# Varying a nanobody against a Shewanella DUF1425 protein

Our target is a DUF1425 domain-containing protein from Shewanella. The site we are looking at is a set of strands and nearby loops, where aromatic and aliphatic side chains lie among glutamates.

Here is the target: MNKFIVCLFILFLSACTTMPKPQVENNFKVEFGLIIEADGAYAINPNLKILSKDGIPLNQFGARVENLEKSSYSLGYYIFKFNNTTQTYEEFAVDGYWLIKPPSNSDYEAILFEDKKRFFPGAYQFVIIVEEEILQAIEFEVVDIGH

And here is the starting nanobody: QVQLVESGGGLVQPGGSLRLSCVASGFTPPPTAVESMGWFRQAPGKEREGLSRISMNPKGTTSYSDSVKGRFTISRDNAKNTVYLQMNSLKPEDTAVYYCARVVFDPNVVRKYKYWGQGTQVTVSS

Here is the predicted structure of the unmutated complex.
């Protein structure tokens, strides 16, 4: 069951762009949205619409990547912002990174977006790389609540 | 054509240091694509392991795996199209073939391209 799923959020509310599943597709679960921290753990309240004021998100947000088989793996990501003038996604000045996780750590990784970077209103693309393959591309929106 | 050539490997005593170089040649990716270069290693019988990465944008953000953080330092010299890995406090566990990689990601077609060097051997042995 190796299907390409890619969601094209900007153009349509229900539009999806299909992308390749990684080689270990059944081994990973991804959640994106608002970060909930409780009892020393991170959980996700799913949300693709992030509220901000002057580029500062009202709530911490990010992703939770769970490795269901607890194997070693590499993890990286990119963030892009849509430029309405050029009609293209461009680097958001947040560089991707990756690391190798041993199975004896937590069953998941939390990717928390740092607050030193402002998220001004617009469309964004968050791309998760696992084992050097694209696991998922997630399009989200930042909306200004300045009034 | 993209080509990557590693150099600087060799035999070193435990606790010693080596500096690897990776000279890149080829064209710059399209304006909307992002590019990084990084170092990987593979020991006999083990999976290839990512060590460090440096963004090729002007900020030059770096990242490291936990296994080498604090001991290895990635840097670049854009005038020479070269990326370096300074390896300090080497251990026998660091014995491997070290590979340079160049990664180009195009966010508008959601596509990743990866280019590898041929590798350079590093052996840490007394």

Numbering runs sequentially along each chain, with no antibody scheme. Every structure and effect on binding is a prediction, presumably a reasonable guess, and none is measured. Each trial mutates the best nanobody so far, which we call the reference.

## Trial 1: S55E and F105L

We begin with S55 in CDR2, which only grazes the target's E91, and F105 in CDR3, which rests against target residues Y78, F80, V127 and I134. With both mutated, the design comes out ahead in the prediction and becomes the reference.

E55 hydrogen-bonds to the target's Y78 and W98, while L105 stays in the same hydrophobic patch, trading V127 for I129. Either change could be responsible.

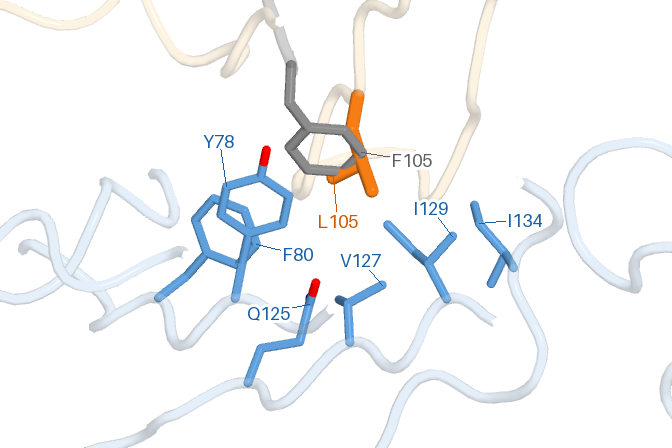
F105L, with the old side chain gray, the new one orange, and target residues including Y78, F80, I129 and I134 blue. These views use one predicted model apiece and draw its polar contacts as dashes; the discussion ignores those that don't recur across predictions.

## Trial 2: K112N

K112, in CDR3, hydrogen-bonds to the backbone of the target's E132 and leans on I134. With asparagine, the modelled interaction gets stronger, so we carry it forward.

N112 makes those same contacts, suggesting that a short, neutral side chain suffices. Other contacts rearrange, with the binder's R53 exchanging a salt bridge to E132 for a hydrogen bond to Y78, but none clearly explains the gain.

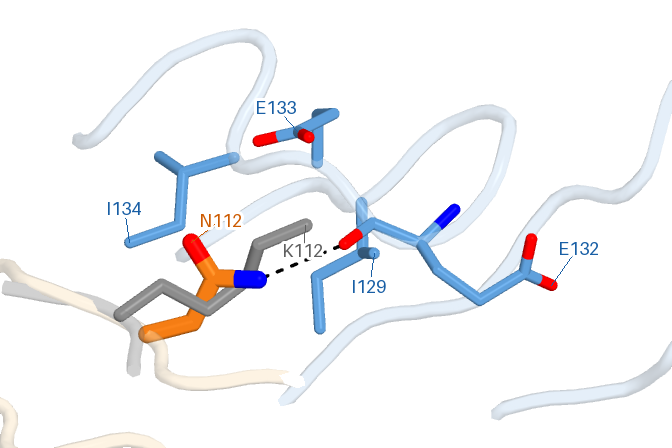
K112N beside target residues I129, E132, E133 and I134.

## Trial 3: T32V and R53Y

T32 in CDR1 touches the target's T88, and R53 in CDR2 bonds to Y78 and lies against W98. The predicted effect of this pair is strongly negative, and the reference stands.

The variant cannot be placed reliably on the target, so we have no new contacts to read. A rigid tyrosine ring may fit poorly beside W98, but the loss of the threonine hydroxyl could also matter.

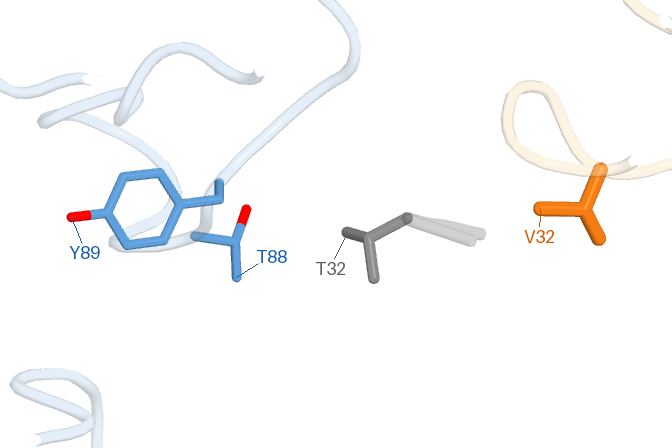
T32V near target residues T88 and Y89, with the variant laid onto the earlier design's pose.

## Trial 4: P107L and V110L

Both positions are in CDR3. P107 nestles against the target's F80 and Y89, its backbone hydrogen-bonding to Q125, while V110 touches I134. The double mutant comes out far behind in the prediction.

Its binding geometry is too uncertain to interpret. Proline restricts the backbone, so replacing it may unsettle the loop, though this trial cannot separate the two mutations.

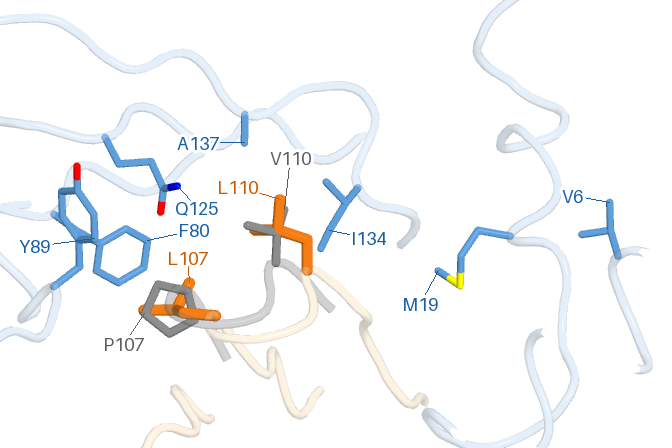
P107L and V110L, with target residues including F80, Y89, Q125 and I134.

## Trial 5: N57L

In CDR2, N57 sits against the target's E91 and hydrogen-bonds to it. When we put leucine there, the modelled interaction gets weaker, and we keep asparagine.

L57 hardly reaches E91, and the binder's E55 loses contact with V94. A plausible reading is that a greasy side chain is poorly suited to the surroundings of a carboxylate.

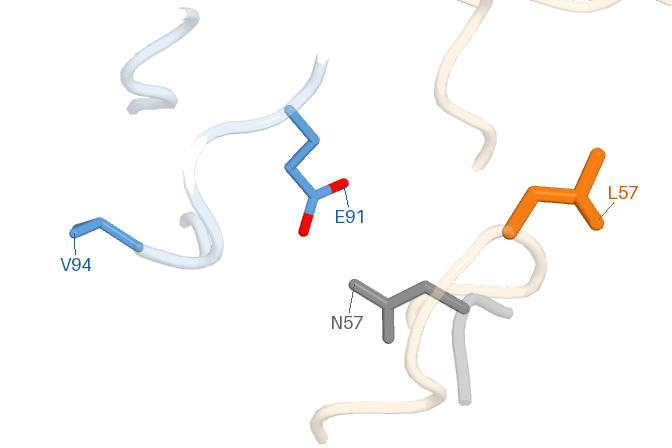
N57L beside target residues E91 and V94.

## Trial 6: V103F

V103 in CDR3 has no consistent contact with the target. For phenylalanine, the predicted effect is positive, and this variant is our new reference.

F103 reaches the target's E132, so the larger side chain probably fills space that valine leaves empty. The gain comes even though the binder's R53 and S63 lose hydrogen bonds and L105 loses touch with I134.

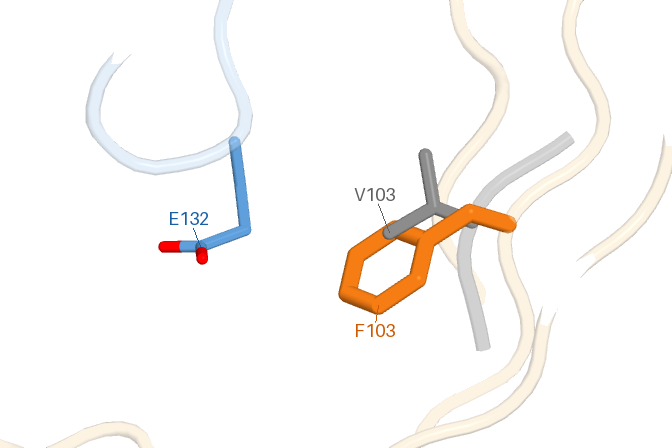
V103F beside target residue E132.

## Trial 7: N57S

We return to N57, still hydrogen-bonded to the target's E91, and try serine. The prediction is essentially level, so the reference stays.

S57 only brushes E91, which suggests that the hydrogen bond is dispensable. Serine is small and polar, so leucine's penalty more likely comes from its shape or hydrophobicity.

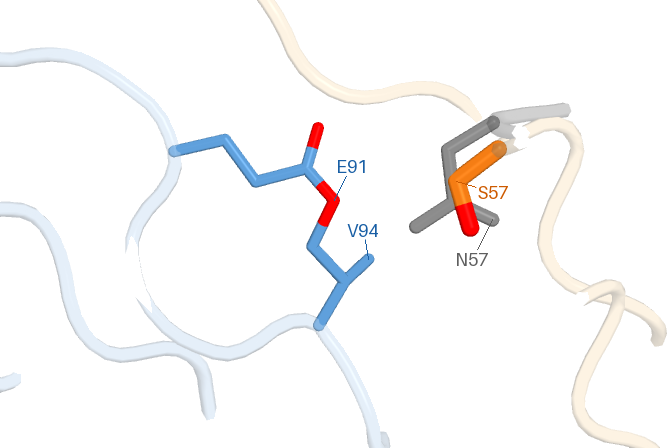
N57S beside target residues E91 and V94.

## Trial 8: P107R and R111H

P107 meets the target's F80, Y89 and Q125, while R111, further along CDR3, just skims I134. With these mutations the modelled interaction gets much weaker, and neither is kept.

The nanobody shifts on the target. R107 still touches F80 and Y89, and adds contact with E90 and a hydrogen bond to the Y89 backbone, but the bond to Q125 is gone. Both variants lacking this proline fare badly, which points to a role in shaping the loop, although each carries a second mutation.

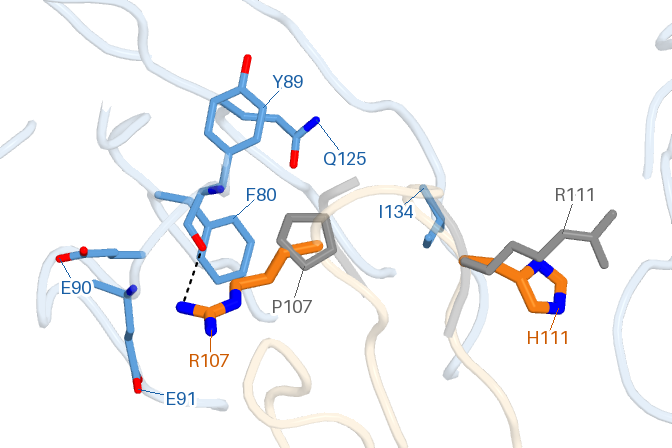
P107R and R111H, with target residues including F80, Y89, E90, Q125 and I134.

## Trial 9: L105S

L105 in CDR3 sits among the target's Y78, F80 and I129. Serine comes out behind in the prediction, so leucine remains.

S105 retains only Y78, and the binding pose moves. A small hydroxyl-bearing side chain presumably cannot cover this hydrophobic patch.

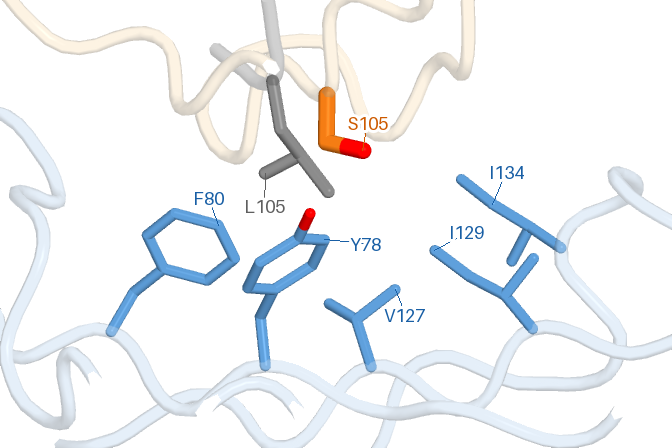
L105S among target residues Y78, F80, V127, I129 and I134.

## Trial 10: R53S and V110L

R53 in CDR2 now contacts just the target's W98, and V110 in CDR3 rests on I134. Together, the mutations have a roughly neutral predicted effect, and we keep the reference.

S53 still touches W98, while L110 moves over to A137. Unless their effects cancel, both are tolerated. That strengthens our suspicion that P107L is the damaging mutation in trial 4.

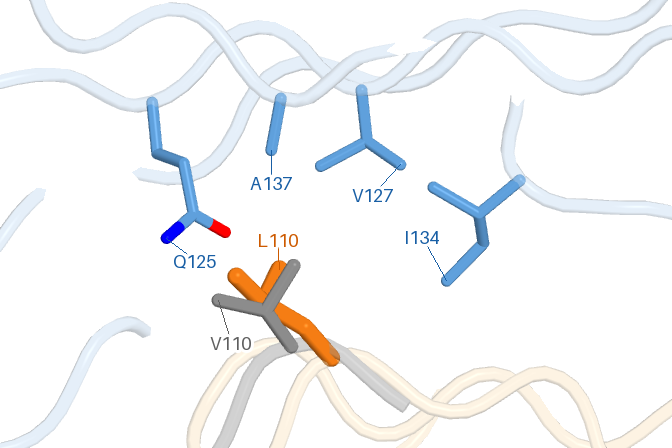
V110L near target residues Q125, V127, I134 and A137.

## Trial 11: V34F

V34, in CDR1, fits against the target's Y78, F80 and E91. Enlarging it has a negative predicted effect, so valine stays.

F34 keeps those partners and adds V94, but the binder's E55 loses both its hydrogen bond and its packing with Y78. The ring seems to gain its extra contact by crowding out a neighbor.

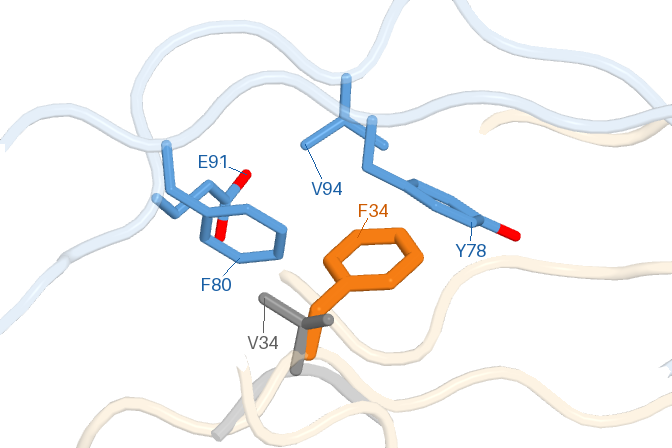
V34F among target residues Y78, F80, E91 and V94.

## Trial 12: K114S

K114 in CDR3 forms a salt bridge with the target's E133. Serine leaves the modelled interaction about as strong as before, and the reference is unchanged.

S114 has no lasting contact with the target. The salt bridge apparently contributes little, as is common where water competes for charged groups.

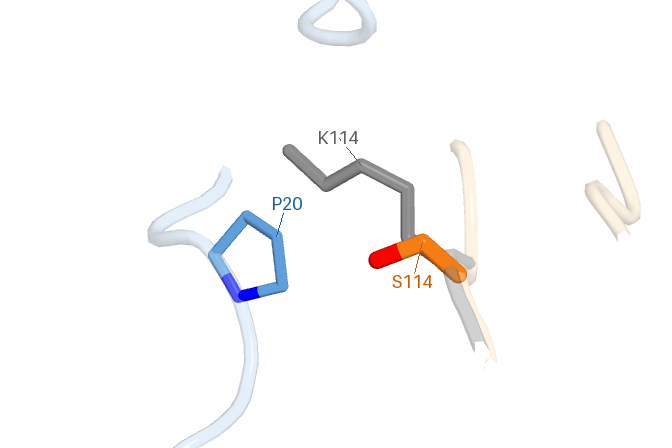
K114S and target residue P20, with the old binder laid onto the new pose.

## Trial 13: N112H

N112 in CDR3 bonds to the backbone of the target's E132 and touches I134. Histidine comes out about even in the prediction and is not carried forward.

The pose shifts, yet H112 preserves both interactions and also presses against I129 and E132. The extra contact brings no evident benefit. Both neutral or mostly neutral residues seem to suit this spot, perhaps because they supply the hydrogen bond without lysine's long, charged chain.

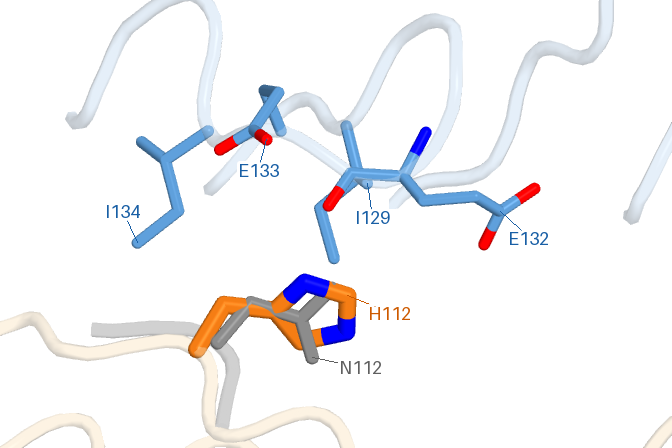
N112H beside target residues I129, E132, E133 and I134, with the old binder laid onto the new pose.

## Trial 14: L105I

Back at L105, against the target's Y78, F80 and I129, we try leucine's isomer. The predicted effect is negligible, and we stay with leucine.

I105 reaches the same residues. Set beside the serine result, this suggests that hydrophobic bulk matters more here than where the side chain branches.

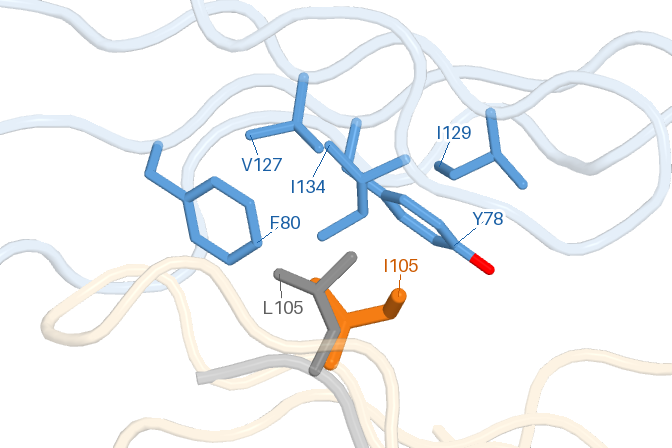
L105I among target residues Y78, F80, V127, I129 and I134.

## Trial 15: T61N

T61 in CDR2 has no regular partner on the target. With asparagine, the modelled interaction hardly changes, so the reference holds.

N61 does hydrogen-bond to the target's D95, but that bond may merely replace ones both groups would make with water.

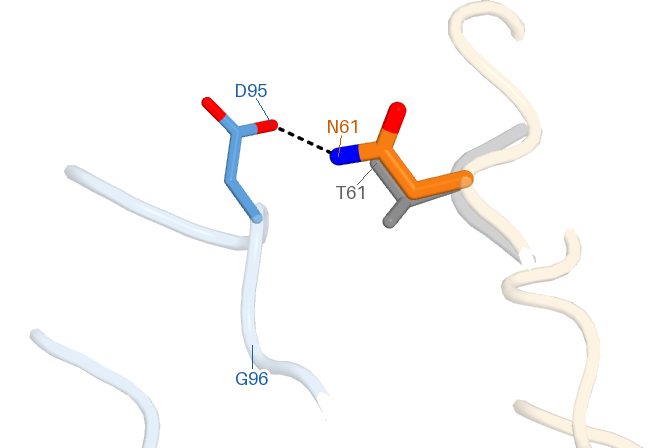
T61N beside target residues D95 and G96.

## The design with S55E, V103F, F105L and K112N

The best design overall is the reference from trial 6, which comes out far ahead of the start in the prediction and has a confidently modelled interface.

Its sequence is: QVQLVESGGGLVQPGGSLRLSCVASGFTPPPTAVESMGWFRQAPGKEREGLSRIEMNPKGTTSYSDSVKGRFTISRDNAKNTVYLQMNSLKPEDTAVYYCARFVLDPNVVRNYKYWGQGTQVTVSS

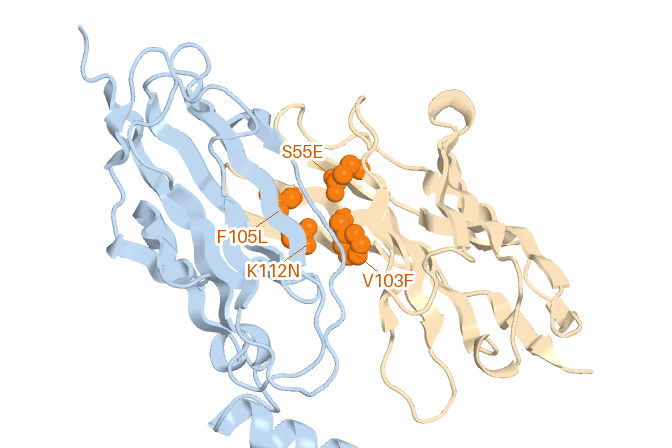
The whole final complex, with the target pale blue, the binder pale orange, and side chains that differ from the start as orange spheres.

So what does this target want from a binder? The predictions favor hydrophobic cover of the right size over the target's Y78 and F80: a compact valine at binder position 34, and leucine or isoleucine at 105. Alongside them, E55 hydrogen-bonds to Y78, though its benefit is never separated from that of L105. Proline appears preferred at 107, where it and the neighboring N108 hold CDR3 against the target's Y89.

Around the target's E132, the predictions favor phenylalanine at binder position 103, and asparagine or histidine at 112 to bond with the backbone. Near the target's E91, they favor a small polar residue at 57.

They disfavor a bulky ring at 34, leucine at 57, serine at 105, the T32V and R53Y pair, and probably replacement of P107. Individual polar links from positions 57, 61 and 114 make little predicted difference, so put the fit over the hydrophobic patch ahead of adding such bonds.